# Reshaping a minibinder for holo-[acyl-carrier-protein] synthase

Our target is holo-[acyl-carrier-protein] synthase from Eubacteriales.

Target sequence: MDITDVFRFEKKLDGSNSAFFNKCFTEDEIRYCESATLLTKKAERYAARFAAKEAVGKALGTGLMSEGVGMQDIEVIKDDRGTPSVKLTGGALAHAEKIGMSSVSISLSHDGGMAGAYCVMLTEK

Starting binder: MSIDIDISLEGDVESAELYVEELPDGYIRIELEVKRNGKKKRVIVAAPSSKSQIEDVLEKMKEAVKQ

The structures and shifts in binding we discuss are computational predictions, not experimental observations.

## The helix and the pairing strand

We begin in the binder's helix, with Q to L at position 53. This candidate is expected to be a weaker binder. Glutamine rests against target M1, whereas leucine turns to target Y118, and binder D56 and K60 lose their packing. Leucine may be unsettling its neighbors, so we keep the starting design as our reference.

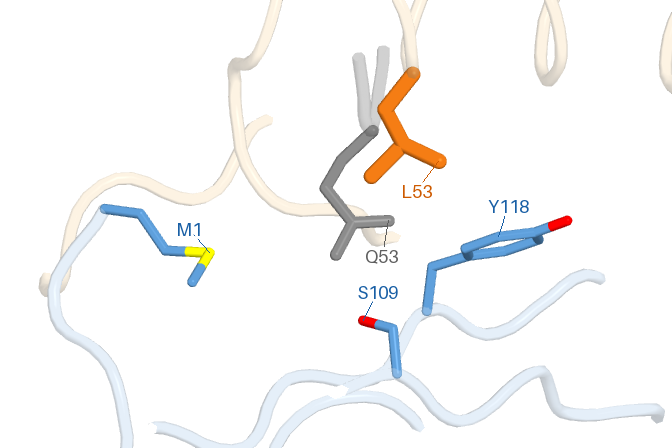
Q to L at position 53, with the old side chain gray, the new one orange, and target M1, S109 and Y118 blue. In every panel, a dashed line is a polar contact in that particular model; the text counts only contacts that most of the models share.

On the third strand, which pairs with the target, we try A to M at position 46. We expect a much weaker binder. Methionine keeps alanine's contacts and reaches target A55, but binder Y27 and R29 lose hydrogen bonds to the target backbone. The long side chain probably crowds this spot.

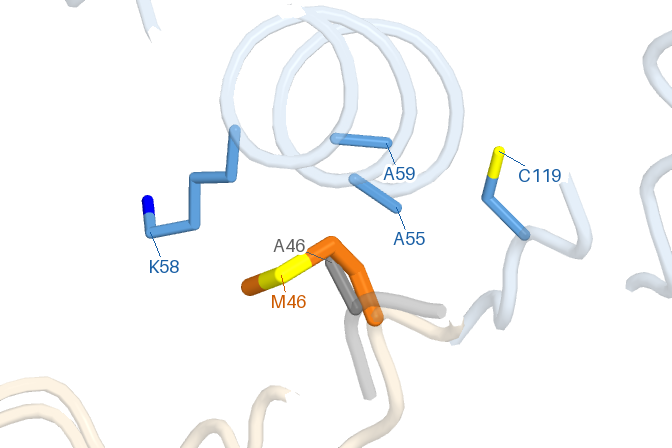
A to M at position 46, beside target A55, K58, A59 and C119.

Back in the helix, take V to A at position 57. This is expected to be a stronger binder, and it becomes the reference. Both residues touch target Y118, but now binder K40 pairs its backbone with target K125, and binder P48 meets target A117, although binder Y27 loses its hydrogen bond there. Perhaps the smaller side chain lets the binder settle more comfortably.

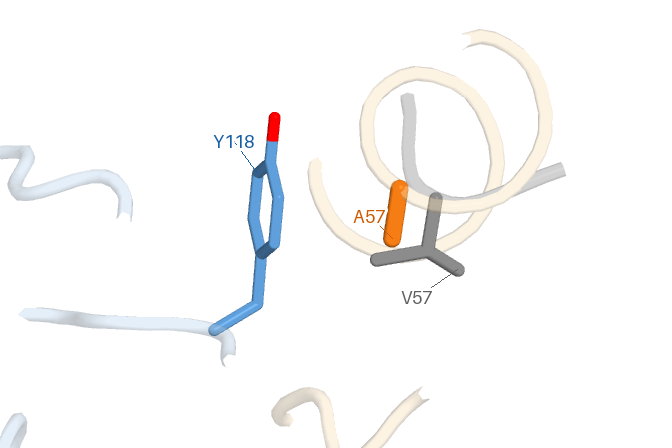
V to A at position 57, with target Y118.

## The sheet and its neighbors

Early in the third strand comes K to R at position 40. Predicted binding is about the same. Binder R42 gains a hydrogen bond to target T123, while the link to target K125 persists, as suits a bond made through the backbone. We keep lysine.

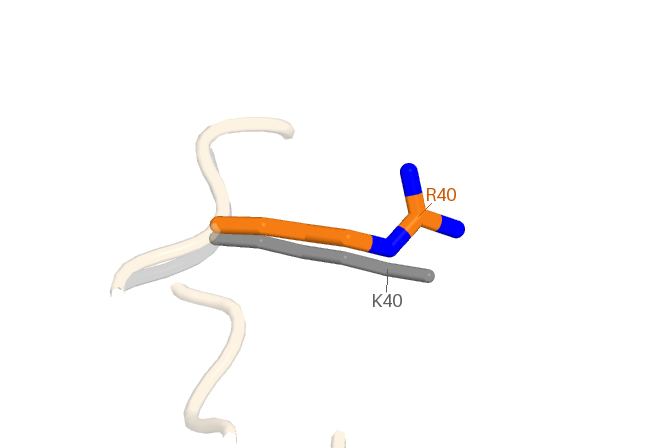
K to R at position 40.

Now we combine D to W at position 25, in a loop, with A to L at position 57. The candidate is expected to be a far weaker binder, and it cannot be placed reliably on the target. Tryptophan removes the charge that pairs with target K58, and leucine adds bulk beside target Y118. Either could be responsible.

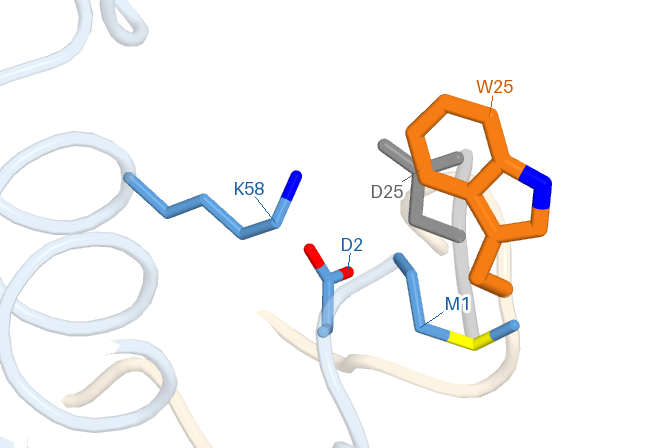
D to W at position 25, near target M1, D2 and K58.

What about R to M at position 29, on the second strand? We expect a comparable binder. Arginine's hydrogen bonds to the backbone of target K58 and A59 give way to packing against K58. The exchange seems roughly even, and arginine stays.

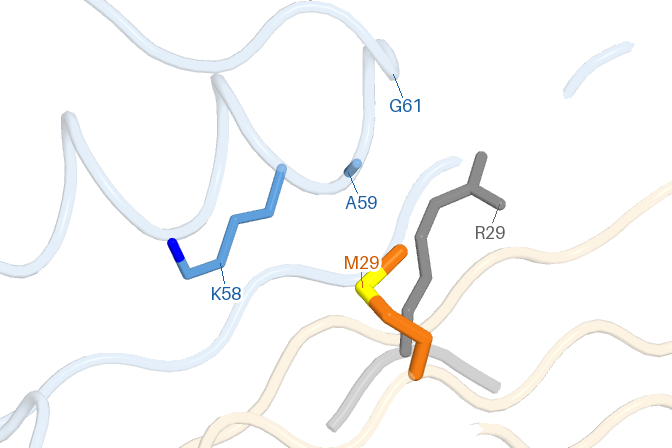
R to M at position 29, with target K58, A59 and G61.

With V to A at position 43, on the third strand, the prediction is a weaker binder. Valine sits against target L122, which alanine only grazes, and binder K40 loses its bond to target K125. That hydrophobic support may hold the strand's end in place.

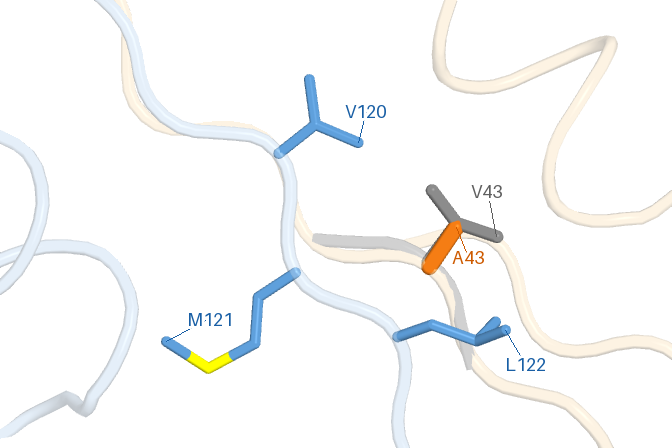
V to A at position 43, opposite target V120, M121 and L122.

Next we pair L to D at position 23, on the first strand, with K to W at position 40. Expected binding hardly moves. Aspartate adds a salt bridge to target K58 and tryptophan preserves the backbone pairing, but binder P48 leaves target A117 and Y118. Gains and losses may cancel, and neither change carries forward.

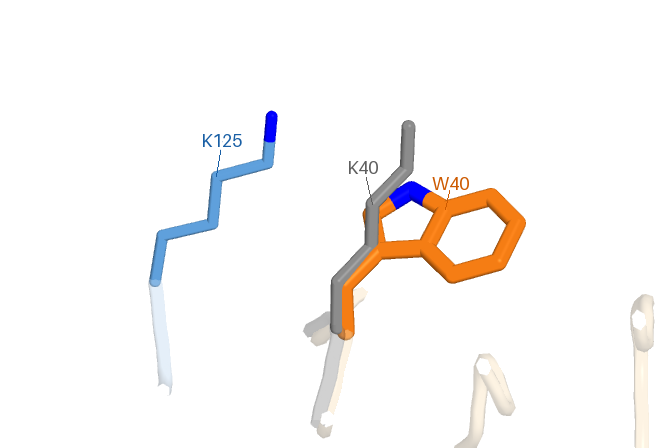
K to W at position 40, beside target K125.

## Where the strand meets the target's helix

Here K to R at position 40 returns, alongside A to K at position 47 on the same strand. A much weaker binder is expected. Alanine lies against target Y118, whereas lysine reaches across to target E54, A55 and K58, forming a salt bridge with E54. Binder Y27 loses its packing on that helix. Since the arginine is neutral alone, lysine displacing Y27 is the likely cause.

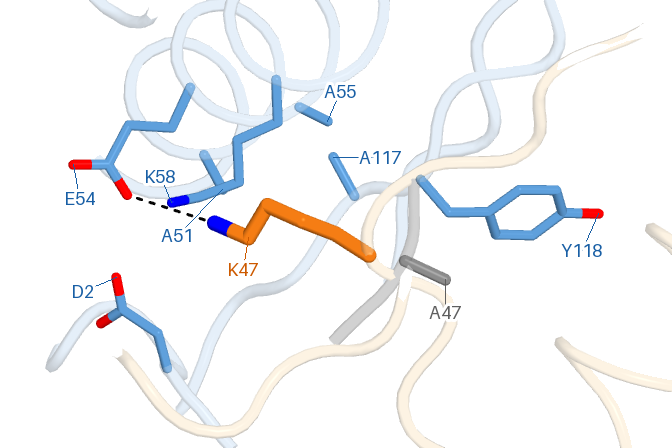
A to K at position 47, among target E54, A55, K58 and Y118.

Consider A to V at position 46 with Q to M at position 67. This candidate is expected to match the reference, which stays. Valine adds a contact with target A55, while position 67, at the binder's tail, has no lasting contact either way. Position 46 apparently accepts a compact branch more readily than a long methionine.

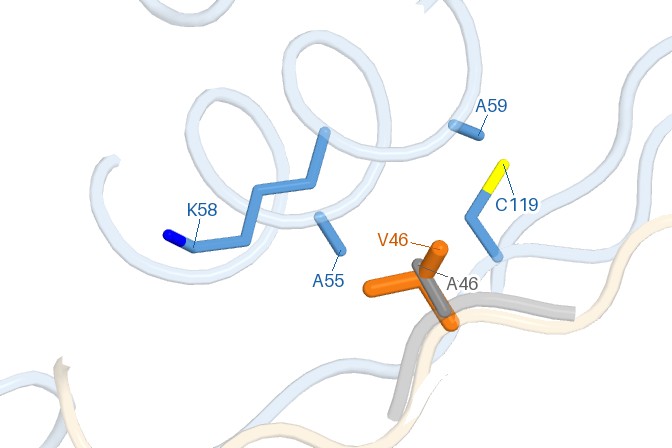
A to V at position 46, with target A55, K58, A59 and C119.

Midway along the strand, I to V at position 44 gives what we expect to be a weaker binder. Valine still touches target A59 and pairs with target M121, so the local contacts don't explain it. Farther off, binder K40 loses its bond to target K125.

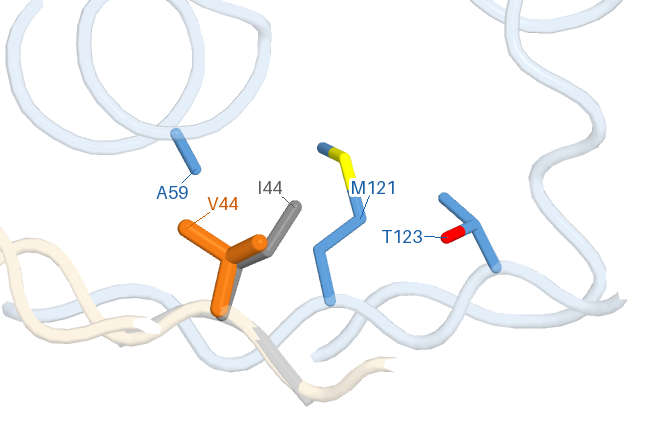
I to V at position 44, near target A59, M121 and T123.

Now take R to Y at position 29 together with A to F at position 47. We expect a far weaker binder, with no dependable bound arrangement. Tyrosine replaces a hydrogen-bonding arginine, and phenylalanine puts a ring where alanine meets target Y118. Crowding is plausible, but we cannot separate the changes.

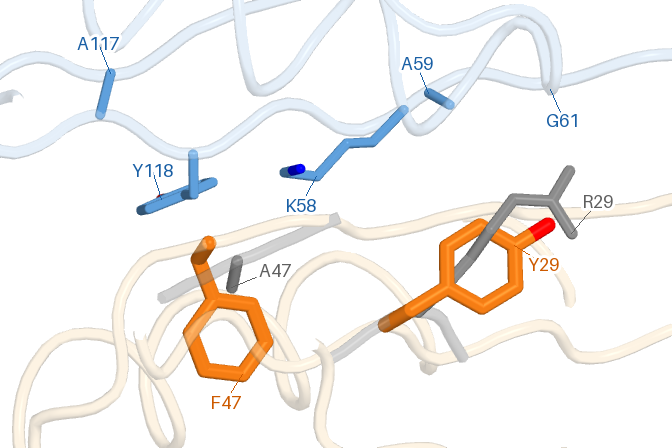
R to Y at position 29 and A to F at position 47, with target K58, A59, A117 and Y118.

## Along the target's strand

In the binder's helix, K to E at position 60 leaves predicted binding essentially level. Glutamate keeps the packing against target Y118 and V120 and hydrogen-bonds to target S105 and Y118, while binder D56 loses its own bond to Y118. The sign of the charge seems unimportant here, and lysine remains.

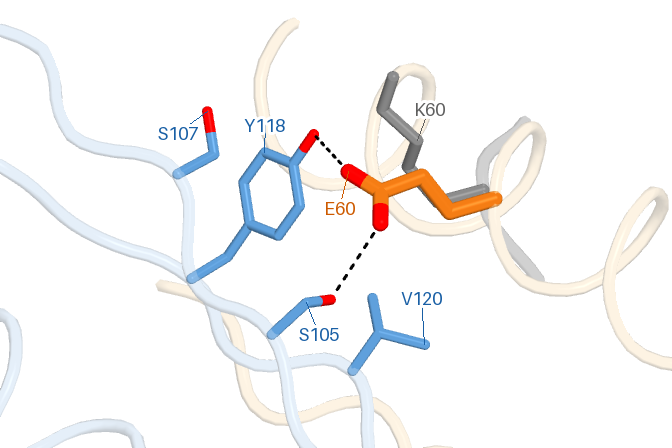
K to E at position 60, with target S105, S107, Y118 and V120.

We next combine D to Y at position 25 with P to L at position 48, late in the third strand. This is expected to be a weaker binder. Tyrosine trades the salt bridge with target K58 for contact with target M1. Leucine trades proline's packing on target A117 and Y118 for a backbone bond to A117. The pairing with target K125 also goes, and neither change can be singled out.

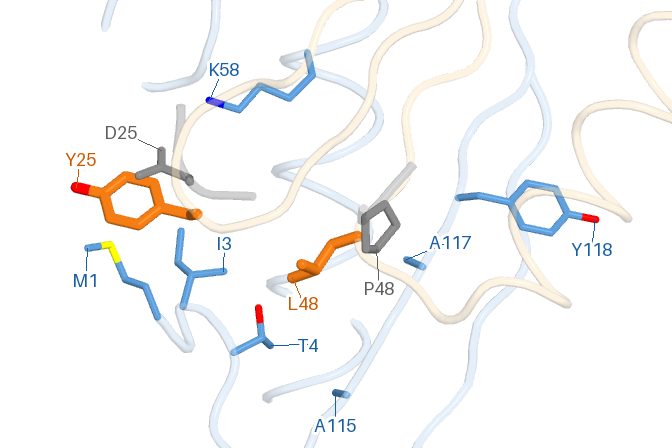
P to L at position 48 and D to Y at position 25, near target M1, K58, A117 and Y118.

For I to F at position 44, the expectation is a weaker binder. The ring retains isoleucine's contacts and adds target T123, yet binder K40 lets go of target K125. With valine also falling short, isoleucine's particular shape seems to matter.

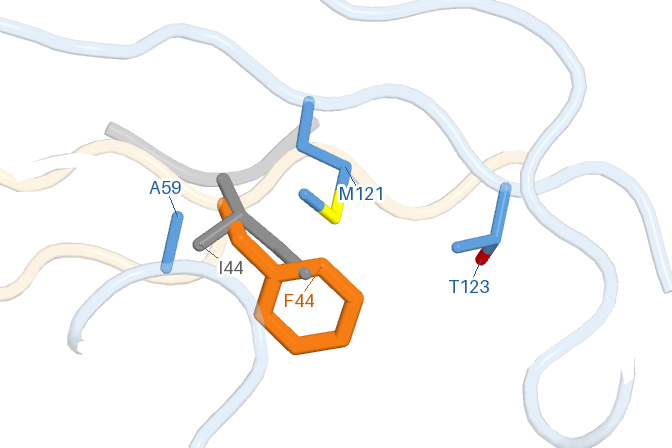
I to F at position 44, beside target A59, M121 and T123.

How about A to V at position 47? It is expected to be a weaker binder than the reference. Valine still meets target Y118, but the distant bond to target K125 disappears. Even modest bulk here may shift the strand, consistent with the candidates carrying lysine or phenylalanine.

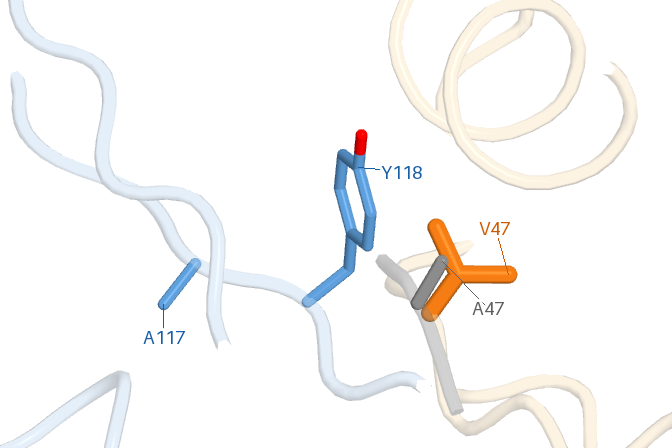
A to V at position 47, with target A117 and Y118.

## Around target E54 and K58

We now try Y to W at position 27, on the second strand, with K to V at position 40. The result is expected to be a stronger binder, and both changes enter the reference. Tryptophan covers target E54 as well as A55 and K58, and valine maintains the bond to target K125. Meanwhile binder D25 loses its salt bridge, and binder A47 and P48 give up some packing. The broader ring is a plausible explanation, but valine also suits strands, and neither change is tested alone.

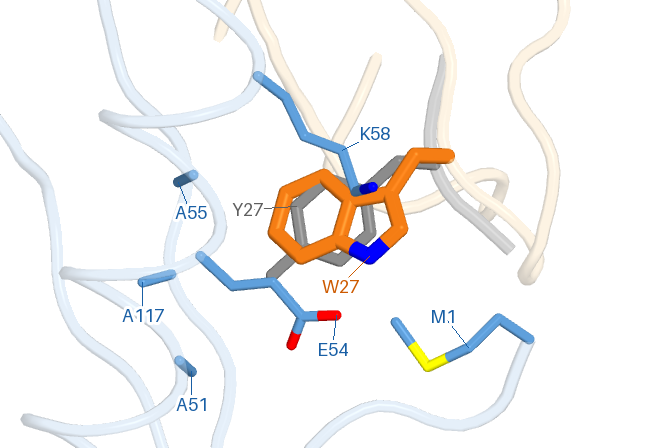
Y to W at position 27, among target E54, A55 and K58.

In the adjoining loop, D to E at position 25 is expected to give an equally good binder. Aspartate now only brushes target M1, and the longer glutamate approaches the like charge of target E54. Added packing from binder A46 and P48 may offset that repulsion. We keep aspartate.

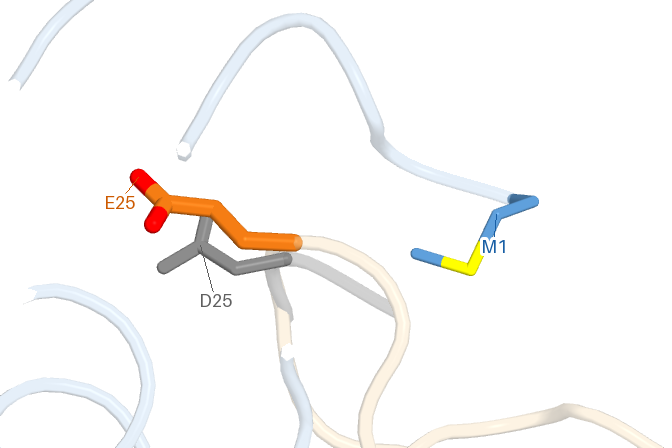
D to E at position 25, near target M1.

## The whole interface

Our best design carries Y to W at position 27, K to V at position 40 and V to A at position 57. It is expected to be a stronger binder than the starting design, and its interface is modelled with confidence.

Final binder: MSIDIDISLEGDVESAELYVEELPDGWIRIELEVKRNGKVKRVIVAAPSSKSQIEDALEKMKEAVKQ

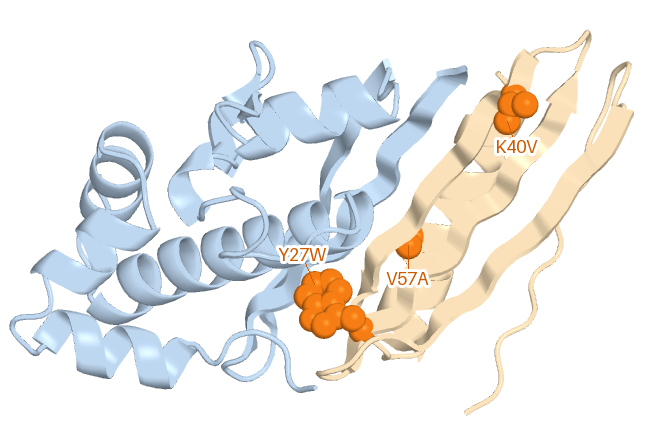
The final complex, with the target pale blue, the binder pale orange, and side chains that differ from the start as orange spheres.

So what does this target want? The predictions favor a binder strand whose positions 40, 42, 44 and 46 pair with the backbone of target K125, T123, M121 and C119. Losing the K125 bond repeatedly accompanies weaker predicted binding, although binder position 40 accepts varied side chains. Elsewhere on that binder strand, the predictions favor valine at 43, isoleucine at 44, alanine or valine at 46, and alanine at 47.

Around the strand, they favor an aromatic at binder position 27 against the target's helix, best as tryptophan together with valine at 40, and a small residue at 57 against target Y118. They disfavor leucine at binder position 53, a long side chain at 46, added bulk at 47, and trimming 43 or 44. A new contact or salt bridge appears to be worth little when it disturbs the fit around it.